# Fitting a nanobody to a peptidase C39 domain

A tyrosine, with its broad ring and hydrogen-bonding tip, stands out among the leucines and aspartates of this site on a peptidase C39 domain-containing protein from Chitinophaga. Nothing here was measured: every structure and outcome comes from computational prediction.

The target: MDMIQTSNPQSKKHPFPHCKQRGKTDDGPACLHILSTHFGKNFTPEYVRSLWATAESGSPLQDLGDAAGKIGFGTLGAKVSLADLLSLDLLPCIGYWDQRRFIVVYKIRGDKIYVSDPAAGLITLDKSDFLRGWTQDGEYGIMLYLDPSPPDF

The starting nanobody: QVQLVESGGGLVQAGGSLRLSCAASGRTSSILIVGWFRQAPGKEREIVGAIRWSSGKAYYADSVRGRVTISRDYAQNTVYLQMNSLKPEDTAVYYCAALRLGNGVIIIESDLYLYWGQGTQVTVSS

Modelled complex:
């Protein structure tokens, strides 16, 4: 499992992984690929997409959770605050953006939210803009946390 | 499926120390996080801190930072809350609670912690 450290000003920075989606419905596979790369896997994007081959017409969030489980992640889906994400060390995680697509949230520093977005690449959002897209009530958003620690990962 | 039992509460003088224990049993392999909470008379329950079950990495609320330490003994399925330099305002019922990994995606909407202990009273006298 690769760890990214940015605290040493003299070391070469290693940016958080990114995977561009190939279309409007490829955001889930792209997010899973991003996180699997972060945790040390070297899957091809095509392999990760293949994990959706048996997906039924169901919830996109459930399909993503099922795909993550197939490659050994433990999963936690929850509606949480930004404070919860930090206090429970749930970053990186997959955020459910505008209740229609997925992004990866990987760092929060002050008012800045760092995102690996399959549509837009590595971006930084102000907290207010992030909450506007991530939450319906301004406080709580849906996220999927993928745990690489289970014995089978 | 997970049972939690707190112990170690009691009466202690201001400036003293106290160590609380949270023993977990049942399906403990799925525990992701154990949190410590407290509820003082007339106040809402608040988080004190939390610990990642597998790594032992702990996180603390700003209100107690520097005065508490959370640790775990993975082999004994037990989490500890060490409280130092206790003040009368630390008087509360202390609870441990667990958040576990699930199979598939079940969205937990209102309370991340599904398993709670019974609570243990800590009273700090002046």
């Amino acid at each position: 499992m690769d760890m990214i450290q940015t605290s040493n000003p003299q070391s070469k920075k290693h940016p958080f992984p990114h995977c561009k989606q190939r279309g409007k419905t490829d955001d889930g596979p792209a997010c899973l690929h991003i996180l699997s790369t972060h945790f040390g896997k070297n899957f091809t994007p095509e392999y990760v997409r293949s994990l959706w081959a048996t997906a039924e017409s169901g919830s996109p969030l459930q399909d993503l959770g099922d795909a993550a489980g197939k490659i050994g992640f433990g999963t936690l889906g929850a509606k949480v605050s930004l404070a919860d994400l930090l206090s429970l060390d749930l970053l990186p995680c997959i955020g459910y953006w505008d209740q229609r697509r997925f992004i990866v949230v990987y760092k929060i520093r002050g008012d800045k939210i760092y995102v690996s977005d399959p549509a837009a690449g590595l971006i930084t959002l102000d907290k207010s803009d992030f909450l506007r897209g991530w939450t319906q009530d301004g406080e709580y958003g849906i996220m999927l946390y993928l745990d690489p620690s289970p014995p089978d990962f | 499926q997970v049972q939690l039992v707190e112990s170690g509460g009691g009466l202690v003088q201001a400036g003293g120390s106290l160590r609380l224990s949270c023993a977990a049993s049942g399906r403990t392999s799925s525990i992701l996080i154990v949190g410590w909470f407290r509820q003082a008379p007339g106040k809402e329950r608040e988080i004190v801190g939390a610990i990642r079950w597998s790594s032992g990495k702990a996180y603390y609320a700003d209100s107690v930072r520097g005065r508490v330490t959370i640790s775990r003994d993975y082999a004994q399925n037990t989490v500890y809350l060490q409280m130092n330099s206790l003040k009368p305002e630390d008087t509360a019922v202390y609870y441990c609670a667990a958040l576990r990994l699930g199979n598939g995606v079940i969205i937990i909407e209102s309370d991340l912690y599904l398993y709670w202990g019974q609570g243990t009273q800590v009273t700090v006298s002046s």

Numbering is sequential along each chain. Residues cited between 61 and 91, or from 142 upward, are the target's; the rest are the nanobody's. Each round mutates the reference, the best design so far.

## CDR3 and the strand through L76

What happens when L99Y, L101F and I107M enlarge or reshape side chains resting on the target's L76, G74/D147 and L61/G77, respectively? The design ranks far lower and is dropped. No reliable pose emerges, so crowding is only a guess.

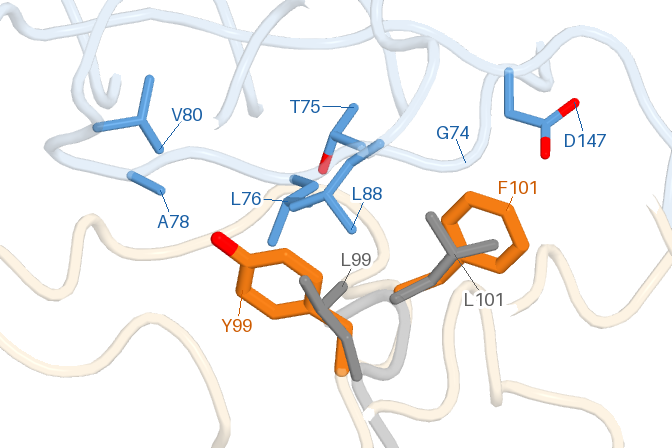
L99Y and L101F near the target's G74, L76 and D147, with old side chains gray, new ones orange and target residues blue. The close-ups each come from a single predicted structure, whose polar contacts are dashed; only those that persist from model to model count as bonds in the text.

How about I33A, which shortens a CDR1 contact with the target's L88, alongside S110E and D111N, where neither original makes lasting contact? This version ranks higher and becomes the reference. A33 only grazes L88 and the other two stay free, so the contacts leave the gain unexplained.

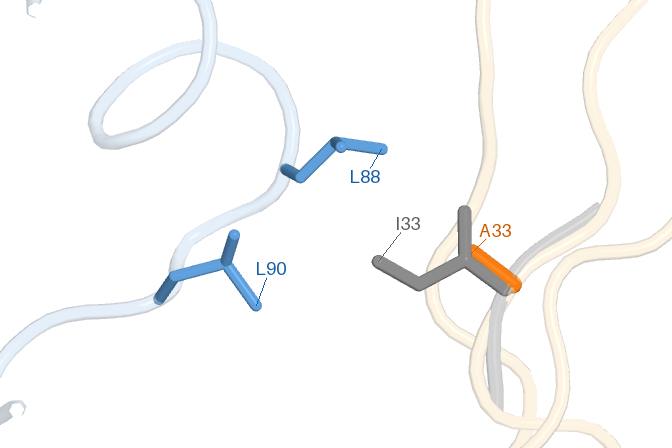
I33A beside the target's L88 and L90.

Is there room for Y59H, I108W and L112F? Y59 lies against the target's S87, I108 pairs its backbone with G77 and K79, and L112 meets V80 and D84. Computed binding goes down sharply, and the reference stays. The model cannot settle on a pose; the larger CDR3 rings may not fit.

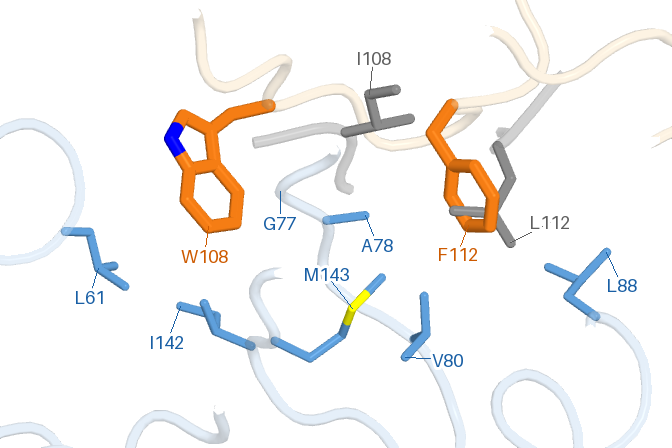
I108W and L112F near the target's G77, V80 and I142.

What follows from R100Q, E109R and Y113F, at residues that merely brush the target's L76, K79 and L88? The trio outperforms the reference in silico and replaces it. In a shifted pose, Q100 remains peripheral, R109 lies on L76 and pairs its backbone with G77 and K79, and F113 settles on L88. Removing a hydroxyl plausibly suits that greasy leucine, though no mutation is tested alone.

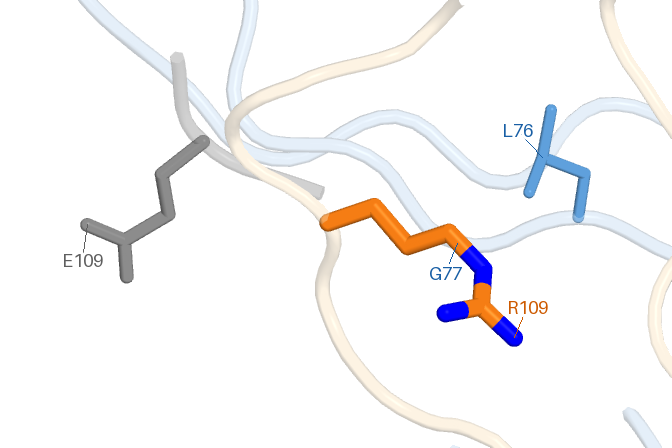
E109R by the target's L76 and G77, with the old binder overlaid on the new pose.

## The patch around D89 and D147

Can the interface accommodate R52M, Y59R and G102P? R52 now touches the target's L90, hydrogen-bonds to the L146 backbone and forms a salt bridge with D147; Y59 rests on S87, and G102 bonds backbone to backbone with T75. The result ranks much worse and is discarded. The pose moves, and although R59 gains backbone bonds to L86 and S87, M52 keeps only L90 and P102 lets go. Methionine has no charge and proline no backbone NH, which likely explains those losses.

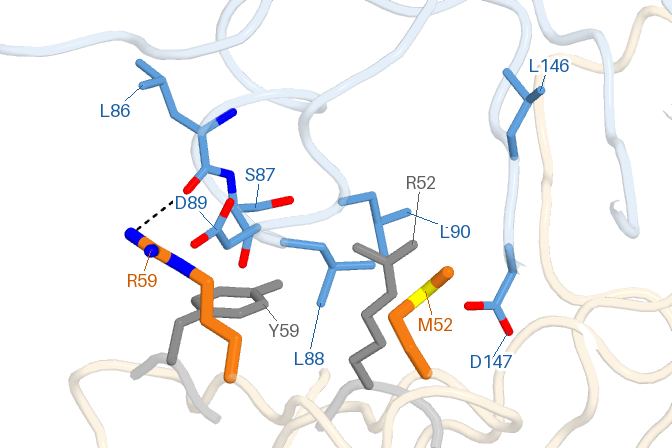
R52M and Y59R near the target's L86, S87, L90 and D147.

Suppose L32K adds charge where leucine touches the target's L90 and D147, while K57Y replaces a salt-bridge partner of D89? The pair is far inferior by the score and is not kept. K32 takes over the D89 bridge and reaches Y145, but Y57 finds no partner and R52 loses D147. Relocating the charge seems to disrupt neighboring contacts.

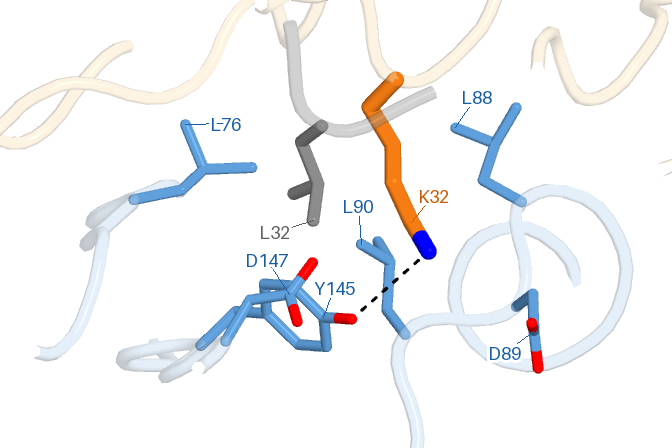
L32K among the target's D89, L90, Y145 and D147.

## The CDR3 tip and T75

Where do L101F, G102A and I106D lead? L101 covers the target's G74, T75 and D147, G102 bonds to T75, and I106 lies along L61, Q62 and G65. The design ranks lower, leaving the reference in place. F101 and A102 preserve their contacts, whereas D106 hardly reaches the target. A carboxylate on that partly hydrophobic surface is one possible cost.

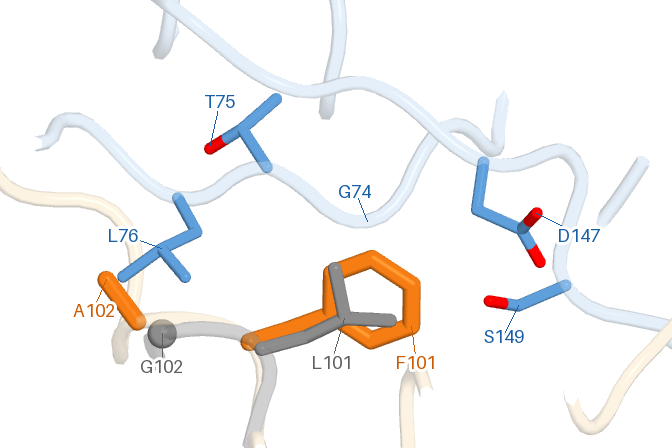
L101F and G102A beside the target's G74, T75 and D147.

And if those same two tip positions take L101N and G102I, with L32F altering the contact on L90 and D147? This combination underperforms badly in silico and is set aside. F32 meets L90 and Y145, but N101 and I102 only skim the strand, and R52 and S54 lose their bonds to D147. The tip may need a nonpolar side chain followed by a very small one.

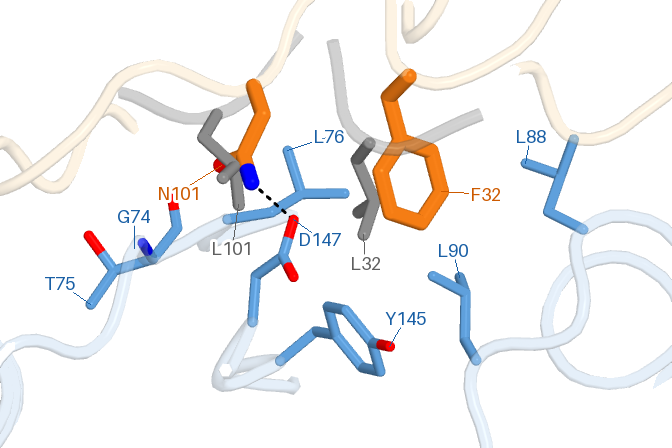
L32F and L101N near the target's T75, L90, Y145 and D147.

What do R52Y, L101I and G104S do, given R52's bridge to D147, L101's seat on G74, T75 and D147, and G104's backbone bond to Q62? Predicted binding goes down steeply, so none is retained. In the altered pose, I101 keeps its partners and S104 bonds to T75, but Y52 offers just a hydrogen bond to the L88 backbone. The missing positive charge is a likely contributor.

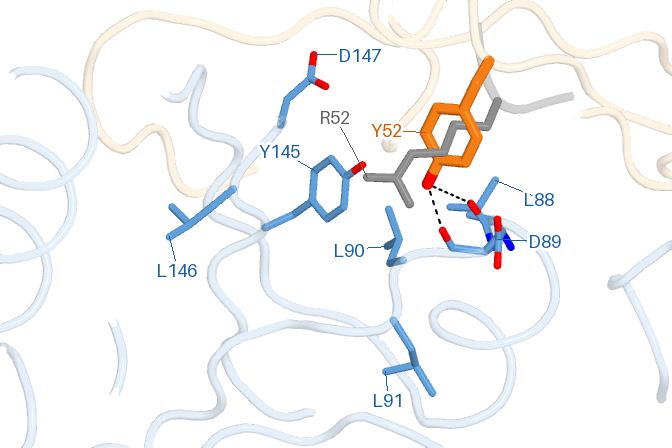
R52Y near the target's L88, L146 and D147.

## The flanks of L76 and G77

How much do Q100W, I106N and R109Y matter? Q100 grazes the target's L76, I106 lines L61, Q62 and G65, and R109 touches L76 while pairing with G77 and K79. The ranking is about unchanged, and the reference stands. W100 stays marginal, N106 largely withdraws, and Y109 reproduces the arginine's contacts, as backbone bonds allow. Neighboring V105 gains packing, perhaps compensating for position 106.

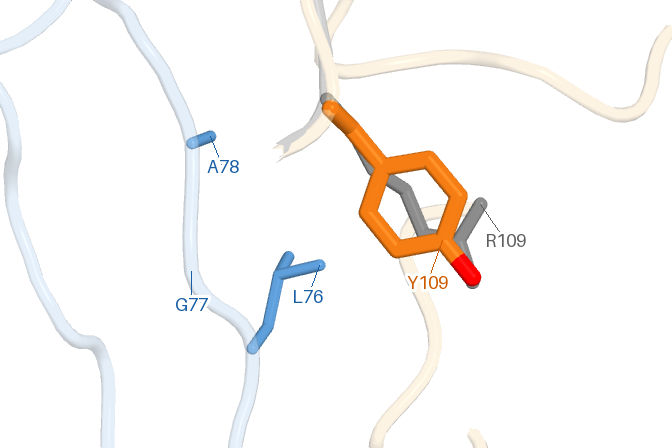
R109Y beside the target's L76, G77 and A78.

What of L32M, at the contact with L90 and D147, paired with I107N, which changes a residue only just reaching G77? The design is inferior by the score and goes no further. M32 turns to L76 and Y145, N107 makes no lasting contact, and R52 leaves L90. Flexible methionine may hold this corner less well than branched leucine.

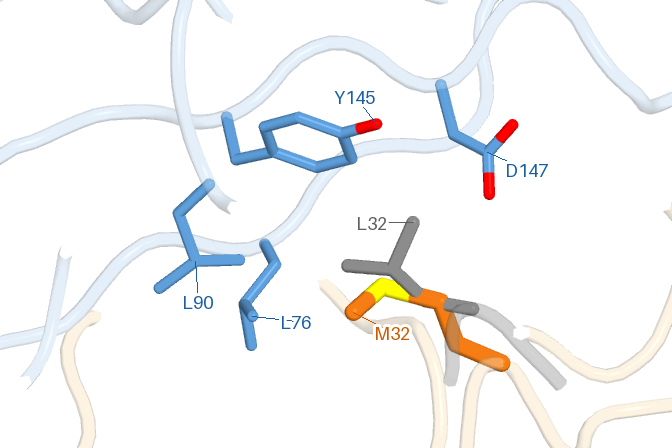
L32M among the target's L76, L90 and Y145.

What comes of shortening side chains with L32S, Q100N and L112G? The originals rest on L90/D147, brush L76 and cover A78/V80, respectively. The variant ranks far worse and is abandoned. As the pose shifts, S32 hydrogen-bonds to D147 while R52 loses its bridge there; N100 stays marginal and G112 disengages. One new polar bond apparently cannot replace these contacts.

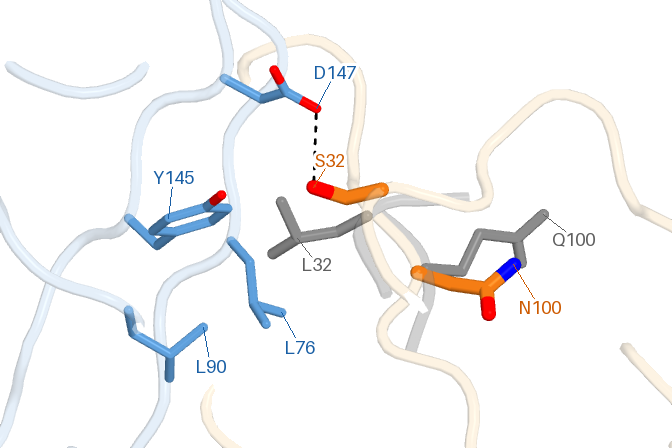
L32S and Q100N near the target's L76, L90 and D147.

How do R52P, L99V and I108L fare? R52 holds D147, L146 and L90, L99 sits on L76, and I108 spans L61, G77 through K79, and I142. They rank much lower, and the reference is unchanged. P52 touches L88 and D89 instead, V99 scarcely reaches the target, and L108 retains only I142. Lost packing and the missing salt bridge could both contribute.

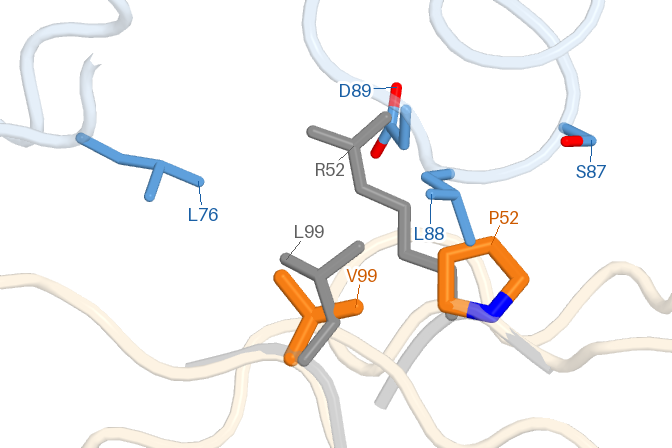
R52P and L99V near the target's L76, L88 and D89, with the old binder overlaid on the new pose.

What if I107R and I108H change the light touch on G77 and that broad contact beside it? Computed binding holds roughly level, and the reference is retained. H108 only brushes K79, but in a new pose R107 meets L76 and pairs with the G77 and K79 backbone. The loop seems able to slide, offering the strand a different residue.

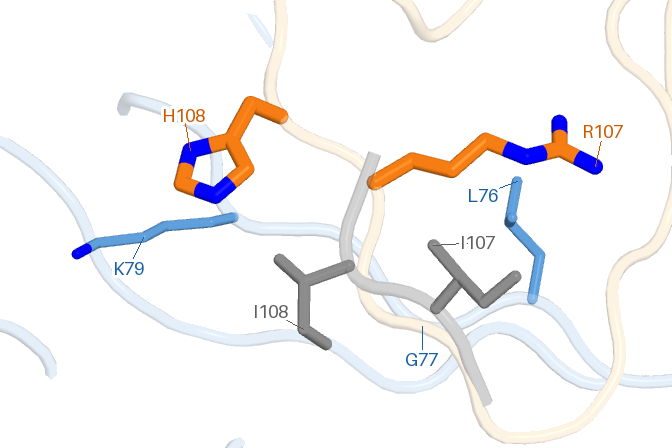
I107R and I108H along the target's L76, G77 and K79, with the old binder overlaid on the new pose.

## The leucines L76, L88 and L90

What is the effect of A58T, at a position without stable contact, and L99I, which moves a side-chain branch next to the target's L76? The pair is superior by the score and becomes the reference. T58 stays free, and I99 lightly touches L76, L88 and L90. The pose shifts, bonding R52 to the L91 backbone and Y59 to that of D89, so the benefit may be indirect.

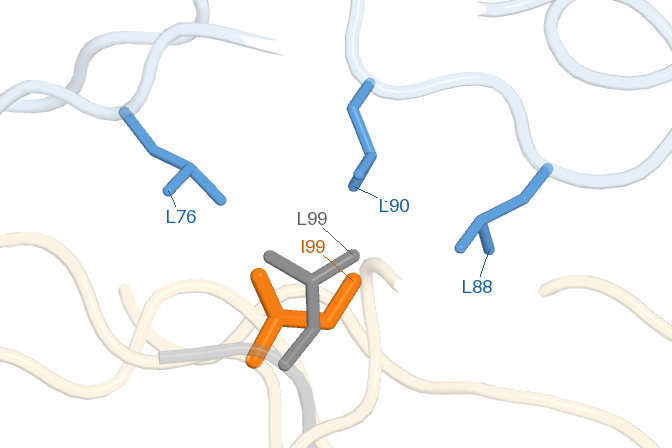
L99I among the target's L76, L88 and L90.

How does the interface respond to R109Q and F113H, with R109 now just grazing K79 and F113 resting on L88? The design ranks worse and is not adopted. In a changed pose, Q109 meets L76 and A78 and pairs with G77 and K79, but H113 and Y59 both leave L88, and Y59 loses its backbone bond to D89. Polar histidine probably suits that leucine less than phenylalanine does.

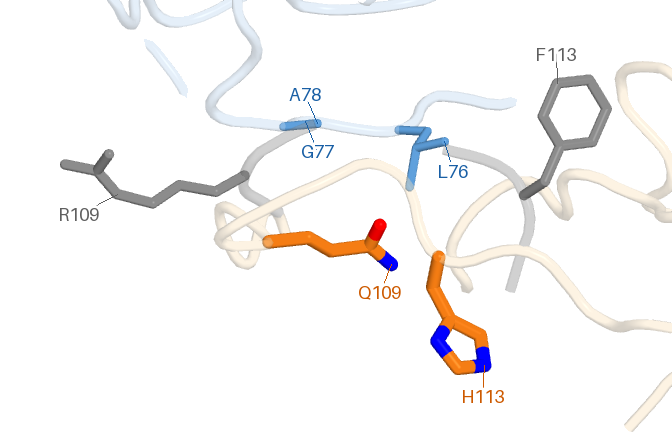
R109Q and F113H with the target's L76, G77 and A78, the old binder overlaid on the new pose.

## What the site asks for

The best design carries I33A, A58T, L99I, R100Q, E109R, S110E, D111N and Y113F. It ranks far above the start, with a confidently predicted interface.

Its sequence: QVQLVESGGGLVQAGGSLRLSCAASGRTSSILAVGWFRQAPGKEREIVGAIRWSSGKTYYADSVRGRVTISRDYAQNTVYLQMNSLKPEDTAVYYCAAIQLGNGVIIIRENLFLYWGQGTQVTVSS

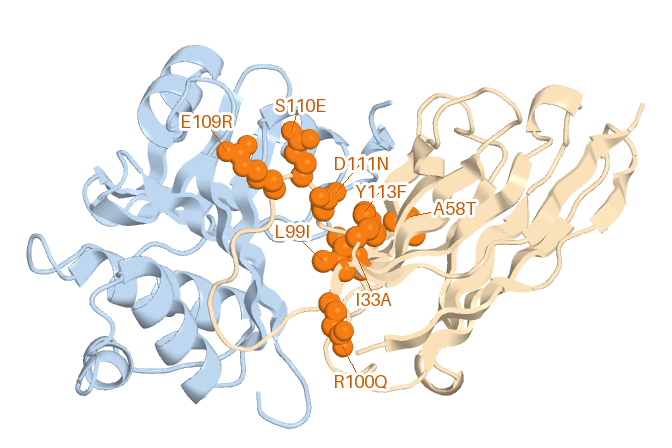
The whole final complex, target pale blue and binder pale orange, with side chains that differ from the start as orange spheres.

Because mutations came in groups, individual preferences are inferences. The predictions favor arginine at binder position 52, bridging the target's D147 and bonding to the backbone of L90, L91 and L146, with S54 also holding D147. They favor nonpolar cover nearby: L32 on L90 and Y145, L112 on Y145, and the rings of Y59 and F113 on L88. At the CDR3 tip, they favor L101 over G74, T75 and D147, followed by G102 bonding to the T75 backbone.

Positions 100 and 106 through 109 accept some substitutions, and extra backbone pairing with G77 and K79 does not ensure a higher rank. The changes to avoid, by these predictions, are replacing R52 or L32, putting proline or bulk at 102, stripping the side chain from 112, and making 101 or 113 polar.